The target was a winged helix-turn-helix transcriptional regulator from Paenibacillus.

Target sequence: MNQPNESELPCYPAIVAAIEVISGKWSYSVISQLCQGAQRFNQLHRSLTGISIQSLTDTLRHLEQRGIVIRKVFPTVPVTVEYALTESGMAYSEVLVQMRDWGVKWGVQSPDNGTNSTVGVP

Starting antibody Fv, with heavy (HC) and light (LC) chains each numbered sequentially: VH: EVQLVESGGGLVQPGGSLRLSCAASGYDFGSYRINWVRQAPGKGLEWVGWINDYSGDTTYAADFKRRFTFSLDTSKSTAYLQMNSLRAEDTAVYYCAKVTLSGSSGTFKSFVWGQGTLVTVSS VL: DIQLTQSPSSLSASVGDRVTITCSASQDIIKQLNWYQQKPGKAPKVLIYFASRLQSGVPSRFSGSGSGTDFTLTISSLQPEDFATYYCQQKWSTVRTFGQGTKVEIK

Predicted structure:
Amino acid sequence: MNQPNESELPCYPAIVAAIEVISGKWSYSVISQLCQGAQRFNQLHRSLTGISIQSLTDTLRHLEQRGIVIRKVFPTVPVTVEYALTESGMAYSEVLVQMRDWGVKWGVQSPDNGTNSTVGVP
Amino acid sequence: EVQLVESGGGLVQPGGSLRLSCAASGYDFGSYRINWVRQAPGKGLEWVGWINDYSGDTTYAADFKRRFTFSLDTSKSTAYLQMNSLRAEDTAVYYCAKVTLSGSSGTFKSFVWGQGTLVTVSS
Amino acid sequence: DIQLTQSPSSLSASVGDRVTITCSASQDIIKQLNWYQQKPGKAPKVLIYFASRLQSGVPSRFSGSGSGTDFTLTISSLQPEDFATYYCQQKWSTVRTFGQGTKVEIK
Repeated sequence: MNQPNESELPCYPAIVAAIEVISGKWSYSVISQLCQGAQRFNQLHRSLTGISIQSLTDTLRHLEQRGIVIRKVFPTVPVTVEYALTESGMAYSEVLVQMRDWGVKWGVQSPDNGTNSTVGVP
Repeated sequence: EVQLVESGGGLVQPGGSLRLSCAASGYDFGSYRINWVRQAPGKGLEWVGWINDYSGDTTYAADFKRRFTFSLDTSKSTAYLQMNSLRAEDTAVYYCAKVTLSGSSGTFKSFVWGQGTLVTVSS
Repeated sequence: DIQLTQSPSSLSASVGDRVTITCSASQDIIKQLNWYQQKPGKAPKVLIYFASRLQSGVPSRFSGSGSGTDFTLTISSLQPEDFATYYCQQKWSTVRTFGQGTKVEIK
């Protein structure tokens, strides 16, 4: 006996799309950097300790494909390439605030008695 | 609570040099740009440039990149603006400012400005 | 560099008036524009970021709109404390720029 597939709920494709934005390890960090405004590839790379060039390239491509980041070419000598958040990307940063707030309240607590957080502390 | 405090302003003669400091406190994670903005008396805001407080990367407005240099002392969480070949038109209040993205109480963005330091270039 | 032109350079208005300030960019800046308020002798304070998003703690009488090259700051009902100079700033380029400012005087 099969239960209805919950993936057919009206909001499911929209929720999946939002979740997929941060499916990569570095997506949050890149979005956070670009909230400050446009940056060049090498500036982003130097800002993110431990990211490989390939991982940054893959992350930027992922975010572009989802409409979060736009790649820009400026007519300078030499030509300058910069990355920036789109309107959708800036709006997504507010989703990340809610996720961080949840994580601070609930997600960093350990079930062990050694946690820094307690429920009901004024 | 990120705070920025500028210092090092004062009176200097034309052609002289001066180094401004921007001390940051209320440390947060990630690398963030410290912007320098100036305002001549009775005039508007003018962006000078920024320095990344982690990587040391800089970007300058074109008018300043030959005479002004940003640097860091990461051990003191302090950014510096070295100003050389000063002119009378460099007389201004100099601010540092940043956006922190790790604010605590439900705010993703916190816009922080120092109170400014006055530089007067006069013979 | 991206130029921002504000209009008007100054204005006088009465308490309760609706005030509109415009900022025109020399190219499309994809809503990467902030509005700041500055009172005499004080550091600027952000009002609006990303063209239309109200900063926390800013009264709801302030609003921002626009896209592409044309942006507007609106004060729906001017209050005595809104006497200040207002600036737009773009963050679309790593080389940031400000508009020249708009001084709002209360009659």

All structures and effects on binding described here were computed, and none was measured.

Round 1 combined HC S31G with LC Y49K. HC Ser31 had hydrogen-bonded to target Gln33, Gln36 and Ser47, and LC Tyr49, a framework residue, to target Glu94. Predicted binding was reduced. The variant could not be placed reliably on the target. Losing either hydroxyl may have mattered, but the two effects could not be separated.

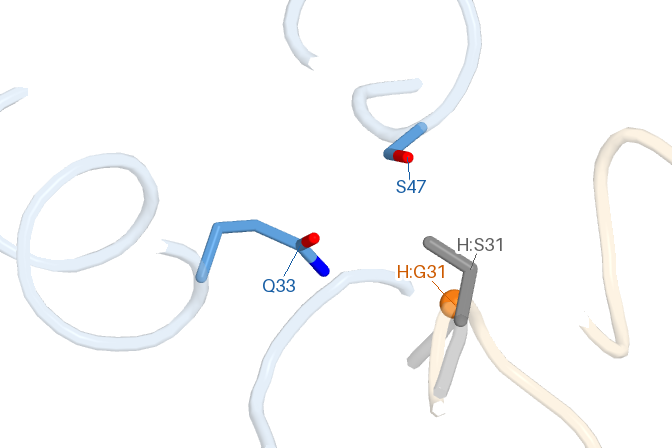
HC S31G beside target Gln33 and Ser47, with the old side chain in gray, the new in orange and the target's residues in blue. Only one of the repeated predictions is pictured each time, with dashes for its possible hydrogen bonds; the text counts only contacts that most of the models share.

Round 2 tested HC S55W and LC F50M on the starting design. Ser55 in CDR-H2 had rested against target Arg46, and Phe50 in CDR-L2 against target Glu87 and Met90. Predicted binding fell sharply, and no dependable binding geometry emerged. Tryptophan may have been too bulky, or flexible methionine a poor substitute for a flat ring.

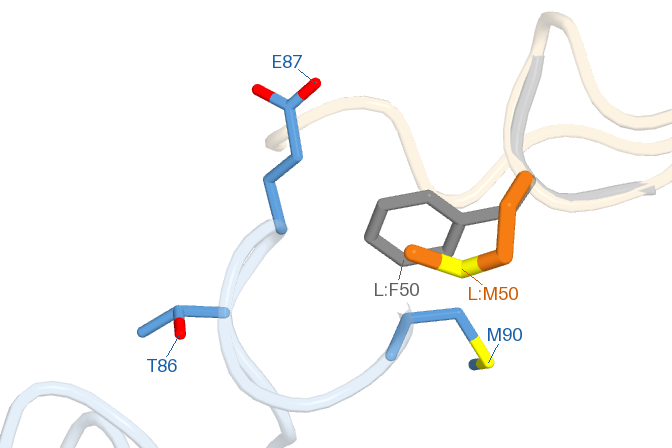
LC F50M, overlaid on the earlier design's pose, with target Thr86, Glu87 and Met90.

Round 3 made HC Y32R alone, at a CDR-H1 tyrosine that only grazed target Gln36. This reduced predicted binding and left the pose uncertain. So light a contact did not explain the loss; the ring may have supported its own loop.

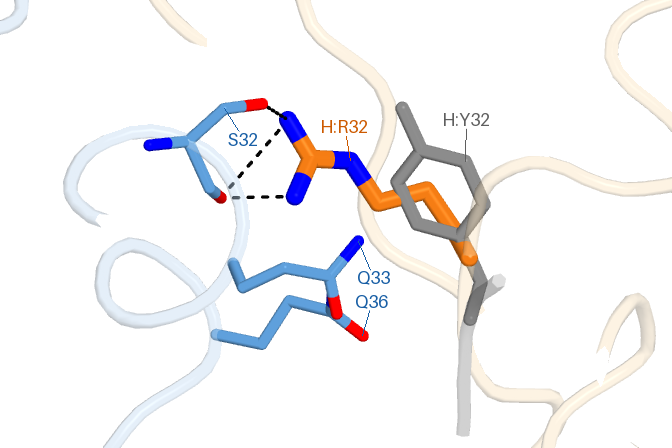
HC Y32R with target Ser32, Gln33 and Gln36.

Round 4 introduced HC K109L in CDR-H3, where the lysine had lain against target Cys35. Predicted binding improved, making this the best design so far. Leucine itself made little contact with Cys35, but the backbone of HC Ser102 and Ser104 now hydrogen-bonded to target Arg100, and that of HC Gly106 to target Asp101. Removing the charge probably let the loop settle against this helix.

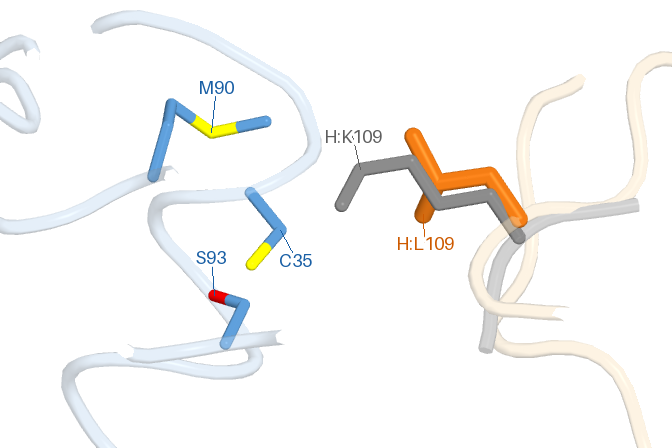
HC K109L with target Cys35, Met90 and Ser93.

Round 5 paired the reversal HC L109K with LC Q32N. HC Leu109 had brushed target Cys35, while Gln32 in CDR-L1 had hydrogen-bonded to the backbone of target Leu85. The result was a large reduction in predicted binding. Lysine regained its packing on Cys35 and bonded to that residue's backbone, yet the bond from HC Ser104 to target Arg100 disappeared. Asparagine, one carbon shorter than glutamine, no longer bonded to Leu85. Undoing the earlier gain probably explained part of the loss, and the shorter reach may have added to it.

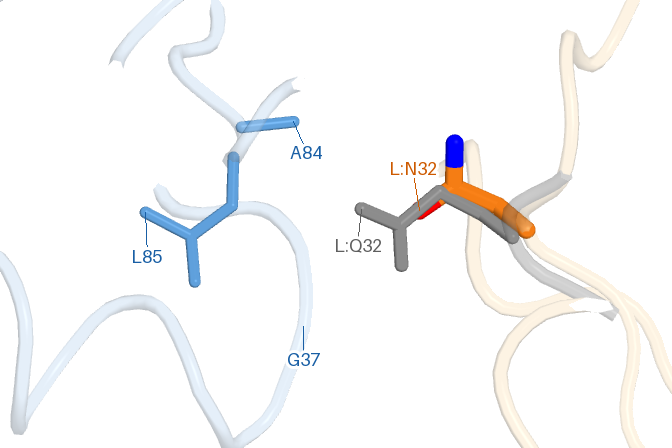
LC Q32N with target Gly37, Ala84 and Leu85.

Round 6 tried HC S55N at the serine lying against target Arg46. Predicted binding was essentially unchanged, so HC Leu109 remained the only mutation carried forward. Asparagine hydrogen-bonded to the Arg46 backbone, but HC Arg33 and Tyr54 lost packing against target Gln36 and Ser47, respectively. The gains and losses may have canceled.

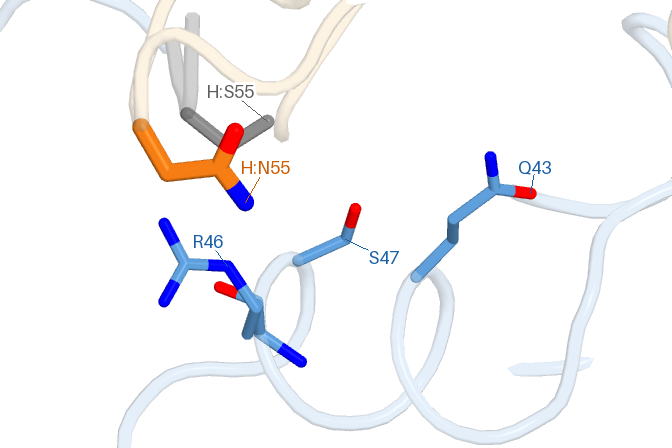
HC S55N with target Gln43, Arg46 and Ser47.

Round 7 brought together HC Y54R and HC F108P. Tyr54 in CDR-H2 had touched target Ser47 and hydrogen-bonded to Thr49; Phe108 in CDR-H3 had covered target Cys35, Met90, Ser93 and Val97. Predicted binding stayed about level, and the pair was not kept. Arginine made only faint contact, while proline sat against target Ser93, Glu94 and Val97. Several CDR-H3 backbone bonds to target Arg100 and Asp101 vanished, but HC Leu101 took up packing on target Cys35 and Val97, and HC Ser105 bonded to target Gln98. The loop apparently found a comparable arrangement.

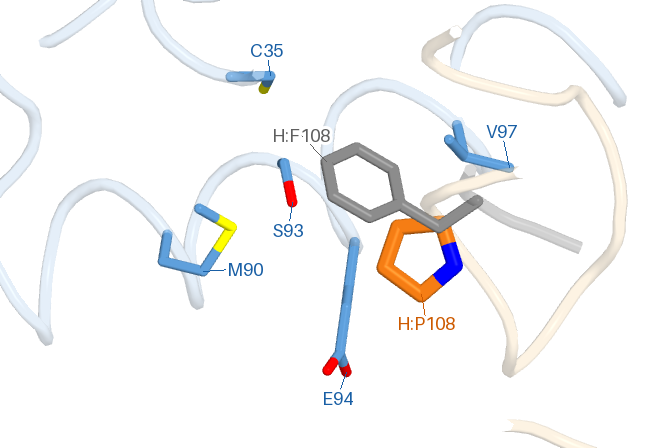
HC F108P with target Cys35, Met90, Ser93, Glu94 and Val97.

Round 8 changed the same tyrosine alone, with HC Y54L, removing the hydroxyl that had bonded to target Thr49. There was no clear change in predicted binding, and tyrosine stayed. Leucine still touched target Ser47, which suggested that the Thr49 bond contributed little.

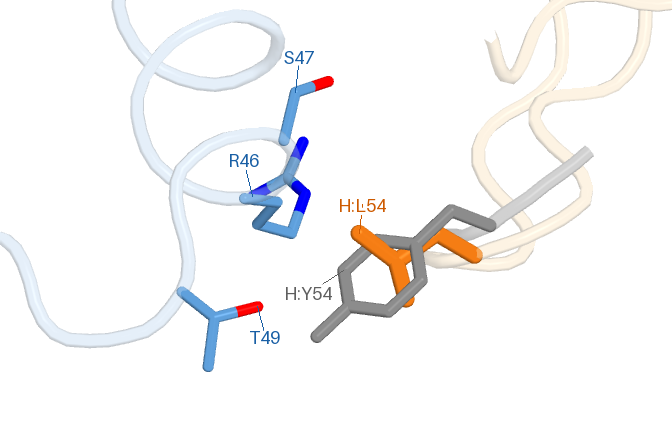
HC Y54L with target Arg46, Ser47 and Thr49.

Round 9 tested LC K91I in CDR-L3, where the lysine had formed a backbone-to-backbone hydrogen bond with target Ala38. Predicted binding held steady, and the mutation was set aside. Isoleucine preserved the bond and added contact with target Gly37, as might be expected where the main chain does the work.

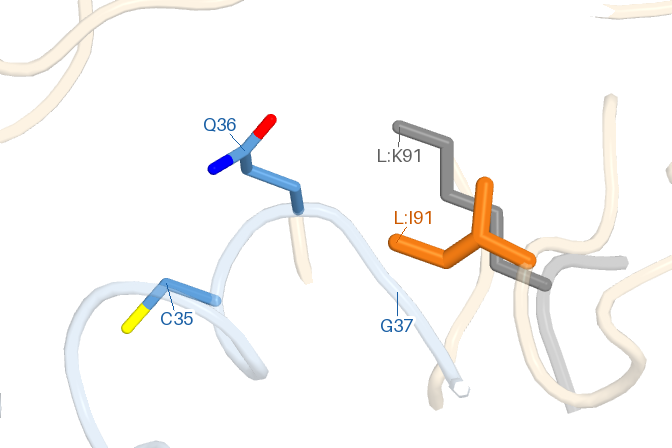
LC K91I with target Cys35, Gln36 and Gly37.

Round 10 made HC D57Y in CDR-H2, where the aspartate had lain against target Arg46 and formed a salt bridge with it. Predicted binding was greatly reduced. Tyrosine contacted target Gln43 and Arg46 but could not pair with the positive charge, and HC Tyr54 lost its packing on target Ser47. Added surface apparently could not replace the salt bridge.

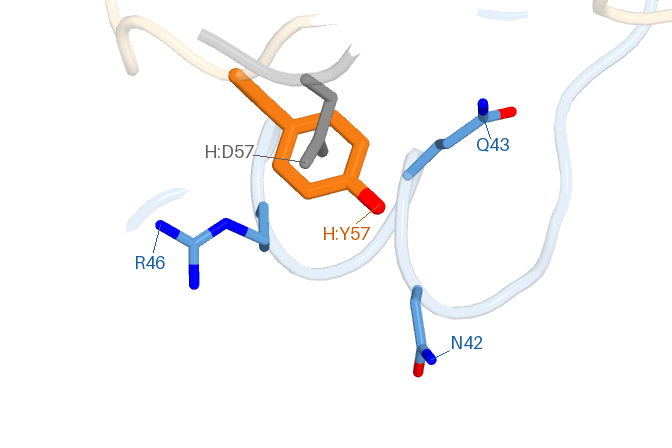
HC D57Y with target Asn42, Gln43 and Arg46.

Round 11 combined HC F29Y and HC R33N in CDR-H1. Phe29 had made no consistent target contact, whereas Arg33 had hydrogen-bonded to target Gln33, Gln36 and Gln39. The pair improved predicted binding and joined HC Leu109 in the best design so far. HC Tyr29 stayed clear of the target, and HC Asn33 kept only a backbone bond to Gln36. HC Ser31 gained a bond to target Gln33, while HC Asn52 lost one to target Ser47. These contacts did not readily explain the gain. The loop may have fitted better without the long, charged arginine, but neither mutation was tested alone.

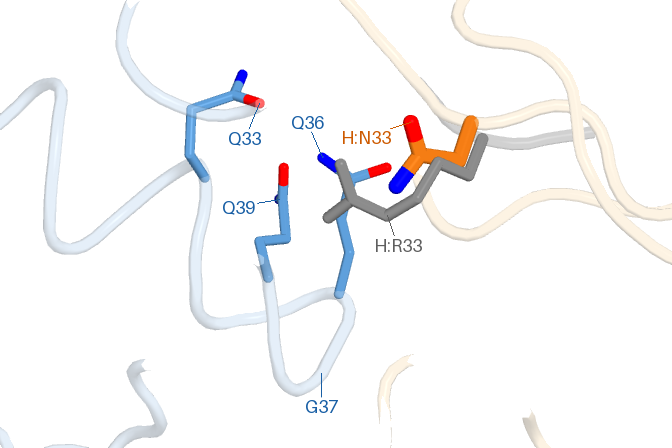
HC R33N with target Gln33, Gln36, Gly37 and Gln39.

Round 12 introduced HC G103D and HC S104Y in CDR-H3. Gly103 had skimmed target Arg100, and Ser104 had bonded to it through the main chain. Predicted binding was about the same, and neither was retained. HC Tyr104 kept the backbone bond, while HC Asp103 only brushed target Arg100 and Pro122, forming no salt bridge. Light-chain packing also shifted around target Thr86, Glu87 and Met90. Side-chain identity seemed to matter little at these two loop positions.

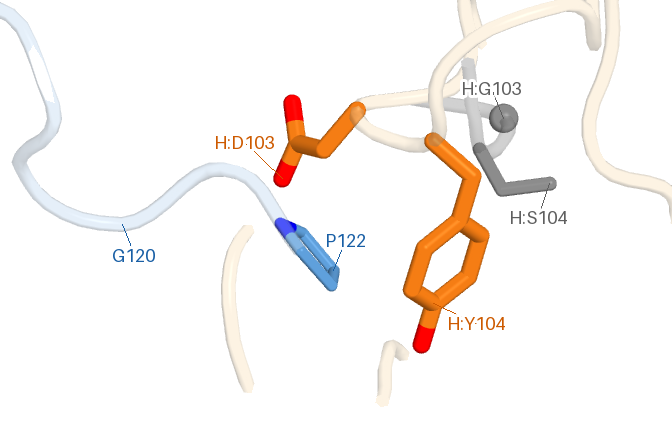
HC G103D and S104Y with target Gly120 and Pro122.

Round 13 tested HC N33G with HC D57G. Asn33 had made a backbone bond to target Gln36, and Asp57 the salt bridge to target Arg46. Predicted binding declined. HC Gly57 had no consistent contact, and HC Gly33 scarcely reached Gln36. HC Ser31 lost its bonds to target Gln33 and Ser47, although HC Tyr32 and Asn52 picked up contacts nearby. Losing the salt bridge was a plausible cause, in line with round 10, but a looser CDR-H1 could also have contributed.

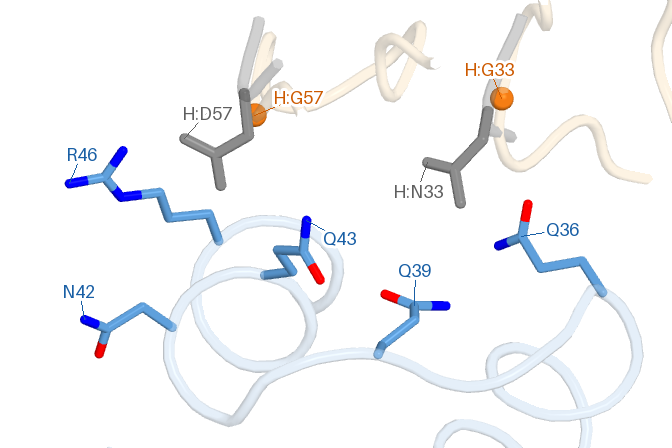
HC N33G and D57G with target Gln36, Gln39, Asn42, Gln43 and Arg46.

Round 14 paired HC Y54D with HC T107S. Tyr54 had contacted target Ser47 and Thr49, and Thr107 in CDR-H3 had bonded through its backbone to target Arg100. Predicted binding hardly moved, so both were dropped. Serine kept the backbone bond, and aspartate only grazed Thr49. With arginine and leucine also tolerated, HC position 54 appeared to be a permissive edge of the interface.

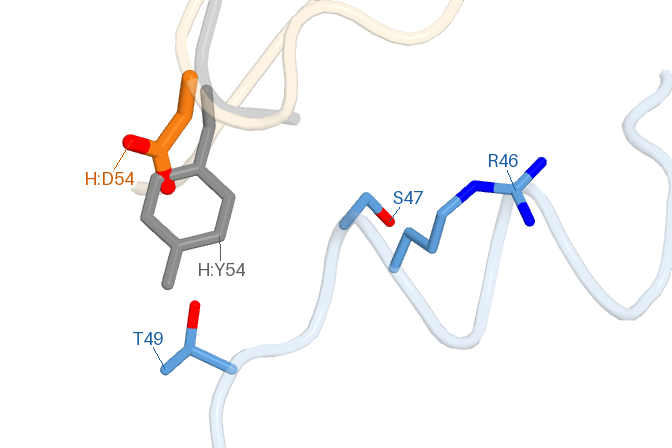
HC Y54D with target Arg46, Ser47 and Thr49.

Round 15 tried HC T107S again, now with LC R96Y. Besides the HC Thr107 bond to target Arg100, this involved Arg96 in CDR-L3, which had touched target Gly37 and bonded to the backbone of Gln36 and Ala38. Predicted binding was unchanged overall, and the best design so far stood. HC Ser107 again held its bond. Tyrosine preserved the Gly37 and Ala38 contacts, though the Gln36 bond was lost, as was the LC Thr94 backbone bond to target Glu82. A positive charge therefore seemed unnecessary here.

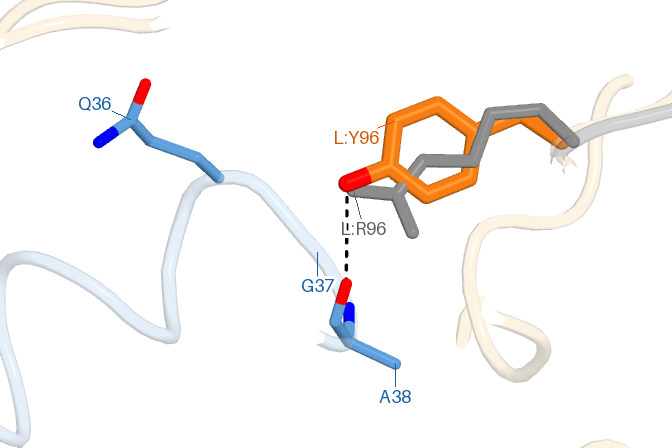
LC R96Y with target Gln36, Gly37 and Ala38.

Round 16 combined LC K31S and LC T94V. Lys31 in CDR-L1 had formed a salt bridge with target Glu87. Thr94 in CDR-L3 had lain against target Ala38, Gln39 and Glu82, bonding to Glu82 through both backbone and side chain. Predicted binding improved, and both mutations entered the best design so far. Serine made little contact with Glu87. Valine, shaped like threonine but lacking its hydroxyl, kept the backbone bond and extended the packing to target Arg40. Nonpolar packing may have suited this spot, and the salt bridge may have been worth little, but the pairing left the credit unresolved.

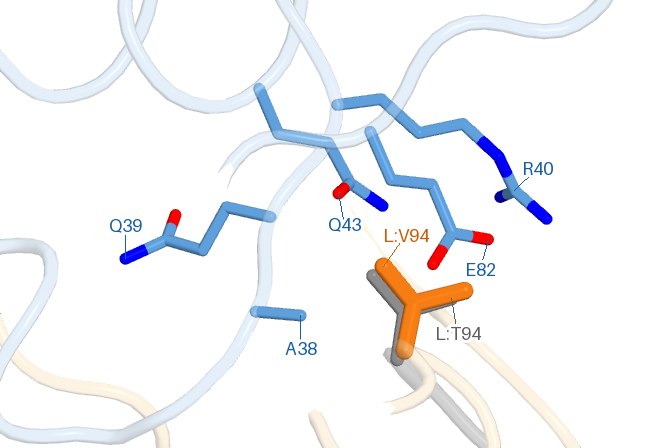
LC T94V with target Ala38, Gln39, Arg40, Gln43 and Glu82.

Round 17 made HC F108W, where phenylalanine had nestled against target Cys35, Ser93, Leu96 and Val97. Predicted binding showed no real change, and phenylalanine stayed. Tryptophan kept those contacts and reached target Tyr28. LC Ser31 and Gln32 gained contacts around target Glu87 and Met90, while LC Phe50 lost packing on target Thr86 and Glu87. The patch apparently accommodated a larger ring without rewarding it.

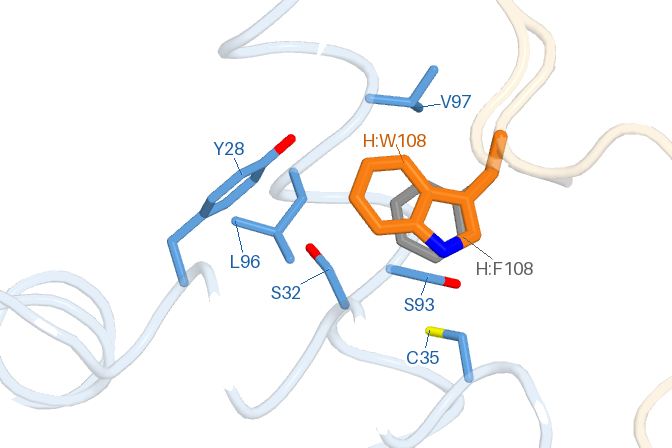
HC F108W with target Tyr28, Ser32, Cys35, Ser93, Leu96 and Val97.

The best design overall came from round 16 and carried HC F29Y, R33N and K109L with LC K31S and T94V. Its predicted binding was greatly improved over the start, and its interface was modelled with confidence.

Final sequence: VH: EVQLVESGGGLVQPGGSLRLSCAASGYDYGSYNINWVRQAPGKGLEWVGWINDYSGDTTYAADFKRRFTFSLDTSKSTAYLQMNSLRAEDTAVYYCAKVTLSGSSGTFLSFVWGQGTLVTVSS VL: DIQLTQSPSSLSASVGDRVTITCSASQDIISQLNWYQQKPGKAPKVLIYFASRLQSGVPSRFSGSGSGTDFTLTISSLQPEDFATYYCQQKWSVVRTFGQGTKVEIK

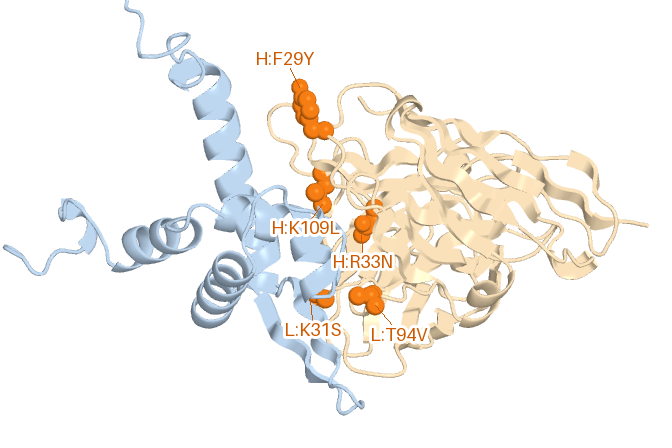
The whole final complex, with the target in pale blue, the binder in pale orange and the side chains that differ from the start as orange spheres.

Taken together, the predictions favored aspartate at HC 57, facing target Arg46, and leucine over lysine at HC 109, with the CDR-H3 backbone bonded to target Arg100 and Asp101. They accepted nonpolar rings of different sizes at HC 108, near target Ser93 and Val97. As pairs, they favored HC Tyr29 with Asn33, the latter beside target Gln36, and LC Ser31 with Val94, the latter against target Ala38 to Arg40 and Glu82. LC Trp92, against target Ile70, Lys72 and Ala84, and LC Arg53, paired with target Glu94, also lay in the interface but were never varied.

The predictions argued against replacing HC Asp57 with an uncharged residue or HC Tyr32 with arginine. Less certainly, because their losses came in pairs, they favored keeping HC Ser31, a small side chain at HC 55, the reach of LC Gln32 toward target Leu85, and the rings of LC Tyr49 and Phe50 over target Met90. HC 54, 103, 104 and 107 and LC 91 and 96 tolerated the substitutions tried, and extra contacts alone were no guarantee of better predicted binding.